Reading an antibody interface on a GNAT-family acetyltransferase

The target is a bacterial protein of the Gcn5-related N-acetyltransferase (GNAT) family, whose enzymes transfer an acetyl group from acetyl-CoA to a substrate; the sequence used here may be one domain of it. The binder is an antibody Fv, made of a heavy-chain variable domain (HC) and a light-chain variable domain (LC). No laboratory measurement supports anything below: the structures and the binding outcomes alike are computed predictions.

Target sequence: MITYRSEKEIDLEVFVDLYRRSTLGERRPVDDLSTMAAMLRHSDVLITAWDGDLLVGLARSLTDYAYVAYLADLAVDAAYQRRGIGRELVRLTRAALAPSCHPHPAGSPESQ

Starting binder, HC then LC: VH: EVKLVESGGGLVQPGGSLKLSCATSGFTFSNDAMYWVRQNSEKRLEWVAFISHDGSEKFYADIVKGRFTISRDNAKNTLYLQMSRLKSEDTAMYYCTRGDRSKYFGPFGQGPMDDWGQGTLVTVSA VL: DIQMTQTTSSLSASLGDRVTISCRASQDISEYLNWYQQKPDGTVKLLIFYTIILNSGVPSRFSGSGSGTDYSLTISNLEQEDIATYFCQQGYSKSLTFGGGTKLEIL

Predicted complex (target, then binder):
């Protein structure tokens, strides 16, 4: 059973490990731990997906809490693809945004 | 550590007035929405009022509209509830609650109530 | 106002059991449904919001489900600390409403 959480903080090593297990690992600076830590620290809305104690997905968004939001990263463990996890993360992220927020086209939840 | 501390409860006669305060610490108060919720002697929870982070929006339960006013002072990190024309049915434990802005899971800018104070007792009796 | 009904006011179970607490809305609330735990000493905590999202620090033995008008909170592997009253609450309308609560007792 996949469970979903809203996070303020997660372990940096756990965060980076998910990126490496996802297709985003090739397009993010996963070996630059200071940059990865900054990415995590500056996440405004962070929804995570778990299989037991294993982090298997996340959606990381930036927002002004009023008008715009940018879905910066959608990461799903490659072994967990095609199970609807990415779609659920986007849906939950959209629901967490302020009602007046307009989705940014490049990272928009509407692209699911 | 998030802290929400209500005060100002007490015994009051019907028709009277009372002002509740909630002193907050451990989070950026001006970022978050705030609520008042009450619990009667039958343990029923009833939402009373909502105020947005900047005070620009306020919503009230129908049973308290026109009698209660929610307000906030972001410089003092304090939430208030001015209660007037009190009735016996207003007797309850009044809780101050916090809505974290990262949890806007509601179409009107309201989300879940993340943190709750210990409450302050208001008793309205003749 | 949207009426929230928890038809079971009291529930008894044994340590290690799985229990399910039901909550019904008087209209479709589109998954804007939250669950709270009130301990015997009166302290209240958010458990689950938007039907399925666990709040930070909530054990994974808690889970939520439902859609439309019918929602549930499931607690697996009951522990002594789970003795509490559980309330659902809708956040769909401007006028927020709670269910009547379900008191959980451990035999």
């Amino acid at each position: 059973m996949i469970t979903y959480r809203s996070e303020k903080e997660i372990d940096l090593e756990v965060f980076v490990d998910l990126y490496r297990r996802s297709t985003l690992g090739e397009r993010r600076p996963v070996d630059d731990l200071s940059t990865m830590a900054a990415m995590l620290r500056h996440s405004d809305v962070l929804i995570t997906a778990w299989d037991g104690d294993l982090l298997v997905g996340l959606a990381r968004s930036l927002t002004d809490y009023a008008y715009v939001a940018y879905l910066a990263d959608l990461a799903v463990d490659a072994a967990y693809q095609r199970r609807g996890i990415g779609r659920e993360l986007v849906r939950l992220t959209r629901a967490a945004l302020a009602p007046s927020c307009h989705p940014h086209p490049a990272g928009s939840p509407e692209s699911q | 550590e998030v802290k929400l501390v209500e005060s100002g409860g007490g015994l009051v006669q019907p028709g009277g007035s009372l002002k509740l305060s909630c002193a907050t610490s451990g989070f950026t108060f001006s970022n978050d929405a705030m609520y008042w919720v009450r619990q009667n002697s039958e343990k029923r929870l009833e939402w009373v009022a909502f105020i947005s982070h900047d005070g620009s929006e306020k919503f009230y339960a129908d049973i308290v509209k026109g009698r209660f006013t929610i307000s906030r002072d972001n410089a003092k990190n304090t939430l208030y509830l001015q209660m007037s024309r009190l009735k016996s049915e207003d007797t309850a434990m009044y809780y101050c609650t916090r809505g974290d802005r990262s949890k806007y899971f509601g179409p009107f800018g309201q989300g879940p109530m993340d943190d709750w104070g210990q409450g302050t007792l208001v008793t309205v009796s003749a | 106002d949207i009426q929230m009904t928890q038809t079971t006011s009291s529930l008894s179970a044994s340590l290690g059991d799985r229990v399910t607490i039901s909550c019904r809305a008087s209209q479709d609330i589109s998954e804007y449904l939250n669950w709270y735990q009130q301990k015997p000493d009166g302290t209240v905590k958010l458990l689950i919001f938007y039907t399925i999202i666990l709040n930070s620090g909530v054990p994974s033995r808690f889970s939520g489900s439902g859609s439309g008008t019918d929602y549930s909170l499931t607690i697996s592997n009951l522990e002594q600390e789970d003795i509490a009253t559980y309330f659902c609450q809708q956040g769909y309308s401007k006028s927020l409403t709670f269910g009547g609560g379900t008191k959980l007792e451990i035999l």

Residues are numbered sequentially along each chain shown, not by an antibody scheme. The target site combines an edge of strand (Tyr4 to Glu7, with Asp44, Val45 and Ile47 nearby), helical residues (Glu88, Arg91, Leu92, Ala95, Ala96, Ala98 and Pro99) and the loop residues Lys8, Ser43 and Tyr65. It is therefore part greasy, part charged, with exposed backbone on the strand. In the starting model, LC CDR2 covers much of this surface: Tyr50, Ile52 and Ile53 lie against Leu92 and its neighbours, while Leu54 pairs backbone to backbone with target Tyr4 and Ser6. From HC CDR3, Asp100 forms a salt bridge with target Lys8, and Arg101 rests on target Tyr65. Each candidate below is compared with the reference, meaning the best design so far.

Candidate 1 carries the substitution HC Y104P, in CDR3. For Y104P, predicted binding to the target is higher, and it becomes the reference. Tyr104 makes only slight contact with target Ala95 and Ala96, whereas Pro104 sits firmly against Val45 and Ala96. A compact, nonpolar ring probably suits these small, greasy residues better than a large phenol. The gain comes despite the loss of the Asp100 salt bridge with Lys8 and of one backbone bond from LC Leu54 to Ser6; the LC Asn55 backbone now bonds to Arg5.

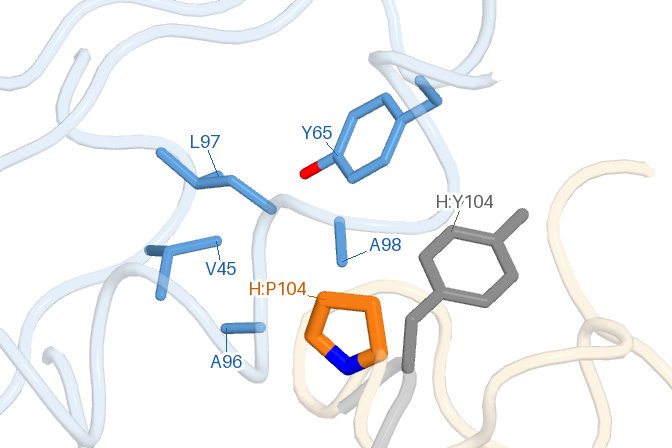
HC Y104P beside target Val45, Tyr65, Ala96, Leu97 and Ala98, with the old side chain in gray, the new one in orange and the target's residues in blue. The close-ups each come from a single predicted structure, whose polar contacts are dashed; the description keeps to bonds found in a majority of the models.

Candidate 2 carries HC F105I, one position along the same loop. The F105I form of the binder is predicted to grip the target less tightly, so the reference stays as it is. Phe105 lies against target Ala95 and Ala96; Ile105 keeps only a backbone-to-backbone hydrogen bond with Ala95. The Asp100 salt bridge with Lys8 returns, but Pro104 moves off Val45 and onto Ala95. The likely reason for the drop is the loss of a broad aromatic surface, which the branched aliphatic side chain does not replace.

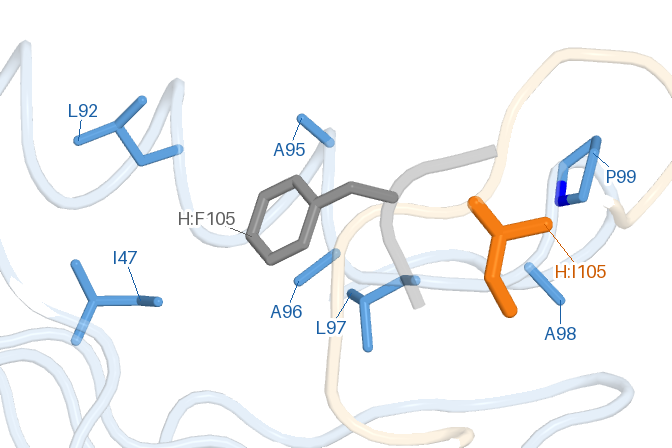
HC F105I beside target Ile47, Leu92, Ala95, Ala96, Leu97, Ala98 and Pro99.

Candidate 3 combines two substitutions, HC S102H in CDR3 and LC F49I in the framework. The S102H/F49I variant is likely to bind the target more avidly than the running best, and it becomes the reference. Ser102 only grazes target Ser6, Asp44 and Val45. His102 rests on Lys8 and Asp44, and its side chain hydrogen-bonds to the backbone of Asp44. HC Arg101 now forms a salt bridge with Asp44 and a backbone hydrogen bond to Tyr65, and Phe105 reaches Ile47. On the light chain, Phe49 gives up its contact with Ser6, and Ile49 has no lasting one. The contacts point towards histidine's larger, polar ring, but the two changes are never separated, so neither can be given the credit.

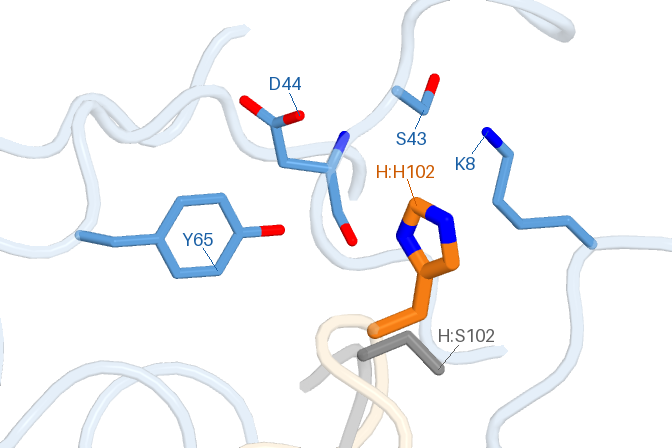
HC S102H beside target Lys8, Ser43, Asp44 and Tyr65.

Candidate 4 combines HC P104M with LC L54W, in CDR2. For P104M/L54W, predicted binding is far lower, and the reference stays. Met104 makes only light contact along target Ala95 to Ala98, where Pro104 sat against Val45 and Ala96. Trp54 keeps Leu54's contact with Arg5 and its backbone pairing with Tyr4, and adds contacts with Thr3 and Ser6. Meanwhile HC Arg101 loses both Asp44 and its backbone bond to Tyr65, and Phe105 loses Ile47. The losses gather on the heavy chain, which hints at Met104, but this pair alone cannot settle the matter.

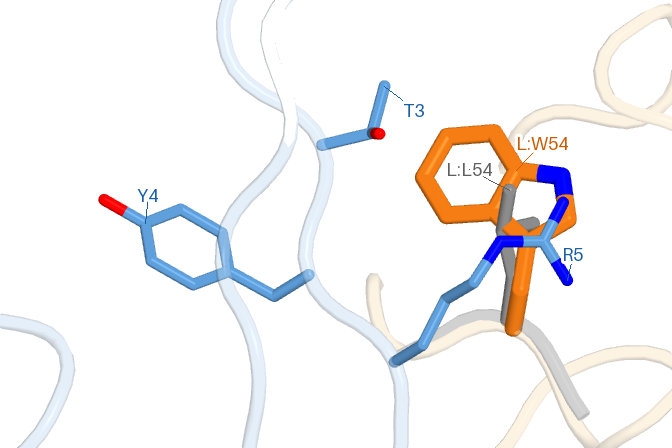
LC L54W beside target Thr3, Tyr4 and Arg5.

Candidate 5 carries HC F108Y, near the end of CDR3. The F108Y form is predicted to grip the target just as tightly, and the reference is kept. Neither Phe108 nor Tyr108 has a lasting contact with the target, so an added hydroxyl here has little to act on.

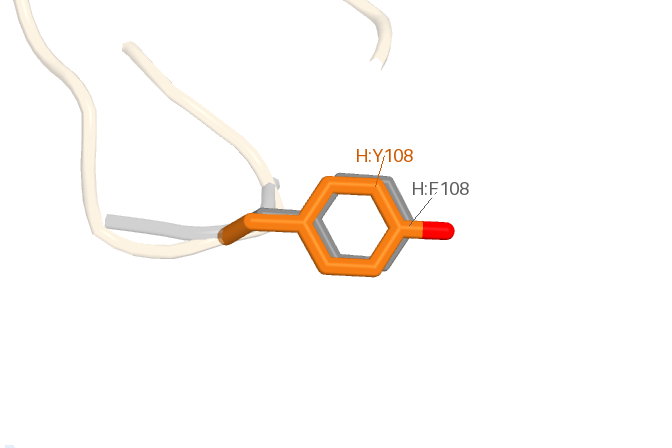
HC F108Y, with no target residue close enough to be drawn.

Candidate 6 carries LC L54I. The L54I variant is likely to bind the target about as well as the running best, which remains the reference. Both side chains rest on target Arg5, and both residues pair through their backbones with Tyr4; Ile54 also touches Thr3. The two are similar in size and greasiness, which probably explains the small effect.

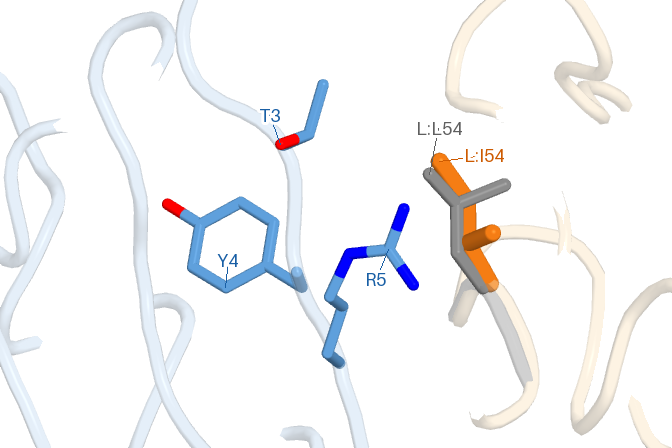
LC L54I beside target Thr3, Tyr4 and Arg5.

Candidate 7 carries HC F105W. For F105W, predicted binding is higher, and this design becomes the reference. Phe105 lies against target Ile47, Ala95 and Ala96. Trp105 keeps all three, adds Ser6 and Val45, and hydrogen-bonds through its side chain to the backbone of Leu92. A larger aromatic surface that can also form a polar bond is the probable advantage, and it outweighs the lost backbone bond from LC Asn55 to Arg5.

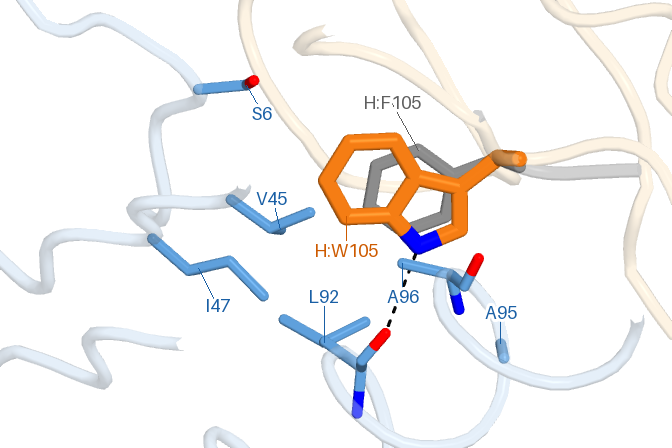
HC F105W beside target Ser6, Val45, Ile47, Leu92, Ala95 and Ala96.

Candidate 8 carries LC I53L, in CDR2. The I53L form is predicted to hold the target as tightly as before, so the reference stands. Ile53 touches target Arg5, Ser6 and Leu92; Leu53 exchanges Ser6 for Tyr4. HC Arg101 also gains a side-chain hydrogen bond to Tyr65, with no clear benefit. Swapping one aliphatic side chain for another of equal size probably changes little.

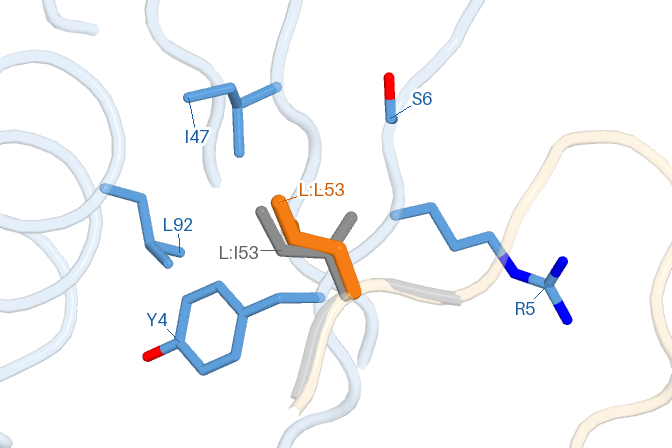
LC I53L beside target Tyr4, Arg5, Ser6, Ile47 and Leu92.

Candidate 9 carries HC P104Y, restoring the starting residue in the improved loop. The P104Y variant is likely to bind the target far less avidly than the running best, and it is not carried forward. Tyr104 touches Tyr65 and Ala98 and pairs through its backbone with Ala96, but contact with Val45 goes. Arg101 loses Asp44 and its backbone bond to Tyr65, and His102 leaves Lys8 for a hydrogen bond to Tyr65. HC Arg98 also comes near Lys8, placing like charges together. The bulkier side chain probably does not fit alongside the neighbouring contacts.

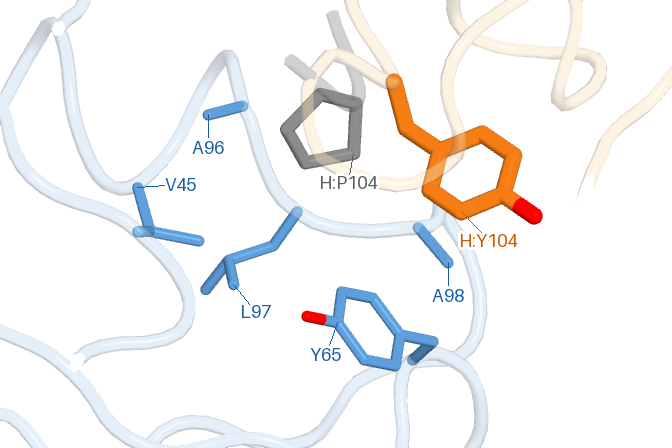
HC P104Y beside target Val45, Tyr65, Ala96, Leu97 and Ala98.

Candidate 10 carries LC L54D. For L54D, predicted binding is far lower, and the reference stays. Leu54 rests on target Arg5 and pairs through its backbone with Tyr4 and Ser6. For Asp54 the model cannot settle on a reliable placement, so there are no contacts to compare. An acid near Arg5 might look attractive on charge alone, and nothing here explains why it fares so badly.

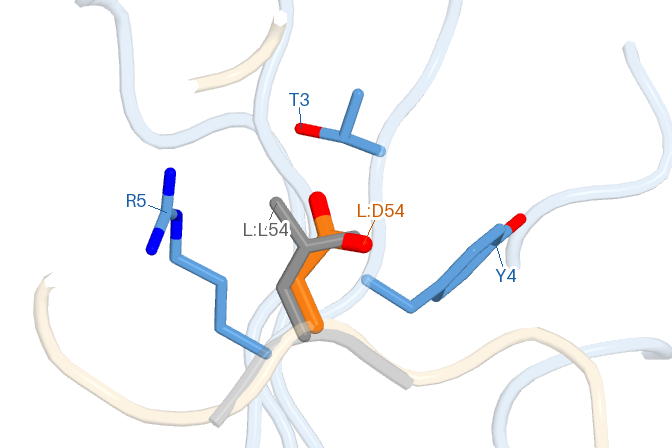
LC L54D, laid onto the earlier design's pose, beside target Thr3, Tyr4 and Arg5.

Candidate 11 combines HC W105M with LC I52H. The W105M/I52H form is predicted to grip the target far less tightly, and the reference is kept. Met105 gives up Trp105's side-chain contacts and retains only backbone pairing, with Ala96. His52 stays on Leu92 and exchanges Ile52's contact with Glu88 for a hydrogen bond to Arg91. Arg101 loses Asp44, His102 loses Lys8 and Pro104 loses Val45. Losing the tryptophan's aromatic surface is a plausible cause, though the pair leaves the share of each change open.

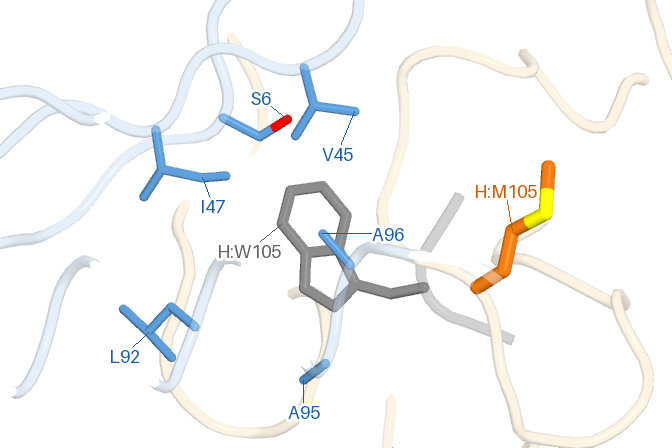
HC W105M beside target Ser6, Val45, Ile47, Leu92, Ala95 and Ala96.

Candidate 12 carries HC P104M, this time alone. The P104M variant is likely to bind the target far less avidly than the running best, which remains the reference. Met104 keeps only a faint touch on Ala96. Again Arg101 loses Asp44 and its backbone bond to Tyr65, His102 leaves Lys8, and Arg98 approaches Lys8. Methionine is nonpolar too, so greasiness alone is not enough; its longer, more flexible chain is a likely handicap.

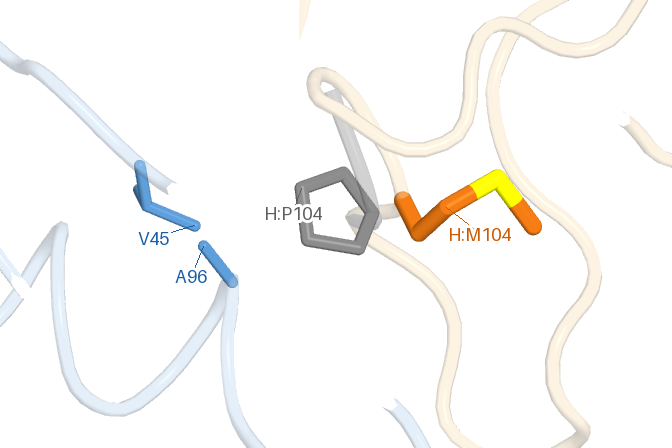
HC P104M beside target Val45 and Ala96.

Candidate 13 carries LC N55D, at the edge of CDR2. For N55D, predicted binding is steady, and the reference does not change. Asn55 has only passing contact with target Arg5 and Ser6; Asp55 forms a backbone hydrogen bond to Arg5. HC Arg98 moves near Lys8, an unfavourable pairing of charges that may offset any gain.

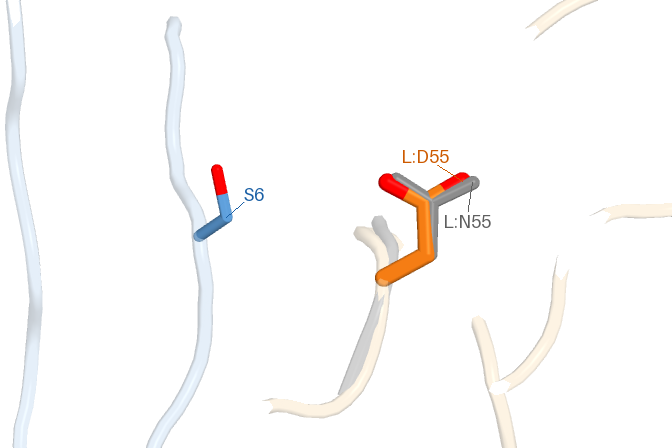
LC N55D beside target Ser6.

Candidate 14 carries HC W105N. The W105N form is predicted to grip the target far less tightly, and it is set aside. Asn105 keeps a backbone pairing with Ala96 but none of Trp105's side-chain contacts. Asp100 regains its salt bridge with Lys8 and LC Tyr50 bonds to Arg91, while Arg101 loses Asp44 and its backbone bond to Tyr65, and His102 loses Lys8. A small polar side chain probably cannot replace a large aromatic one on this greasy patch, and the new polar contacts do not make up for it.

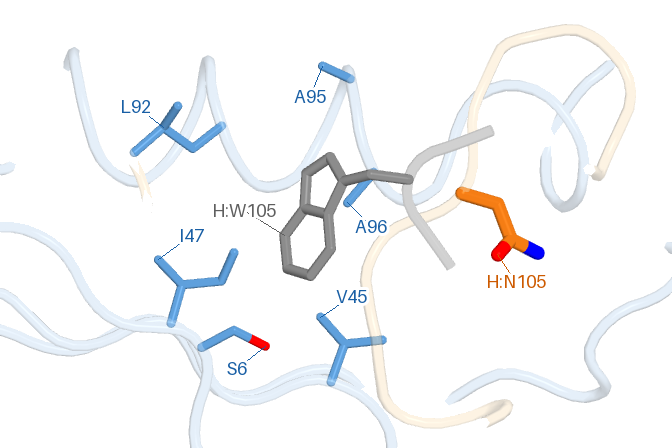
HC W105N beside target Ser6, Val45, Ile47, Leu92, Ala95 and Ala96.

The best design overall is therefore candidate 7, which carries HC Y104P, S102H and F105W with LC F49I. Its predicted binding is far better than that of the starting binder.

Final binder, HC then LC: VH: EVKLVESGGGLVQPGGSLKLSCATSGFTFSNDAMYWVRQNSEKRLEWVAFISHDGSEKFYADIVKGRFTISRDNAKNTLYLQMSRLKSEDTAMYYCTRGDRHKPWGPFGQGPMDDWGQGTLVTVSA VL: DIQMTQTTSSLSASLGDRVTISCRASQDISEYLNWYQQKPDGTVKLLIIYTIILNSGVPSRFSGSGSGTDYSLTISNLEQEDIATYFCQQGYSKSLTFGGGTKLEIL

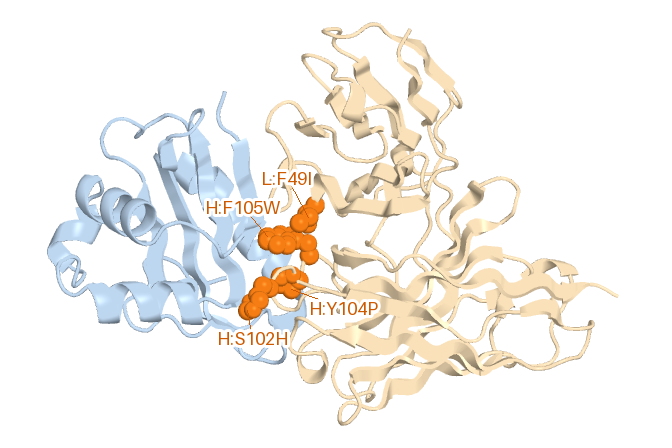
The whole final complex, with the target in pale blue, the binder in pale orange and the side chains that differ from the start as orange spheres.

What this target wants from a binder, as far as the predictions go, is a heavy-chain CDR3 that fills the greasy patch around Val45, Ile47, Ala95 and Ala96 while reaching the charged edge at Lys8 and Asp44. Position 105 favors a large aromatic side chain: tryptophan is preferred to phenylalanine, and phenylalanine to isoleucine. Asparagine fares far worse there, as does methionine, though that was tried only alongside another change. Position 104 favors compact proline, with tyrosine and methionine both costly. His102 and Arg101 engage Asp44 in the final model, but the histidine arrived together with LC F49I, so its own value remains unproven.

On the light chain, CDR2 supplies an aliphatic surface. Position 54 accepts leucine or isoleucine against Arg5, and position 53 accepts either as well; aspartate at 54 is best avoided. Tyr50 and Ile52 lie against Leu92, Glu31 forms a salt bridge with Arg91, and the Tyr32 side chain bonds to the backbone of Ala95. Of these, only Ile52 was varied, and never alone. HC position 108 and LC position 55 tolerated the single change tried at each. The broader lesson is that a regained salt bridge, such as Asp100 with Lys8, did not rescue a loop that had lost its aromatic anchor.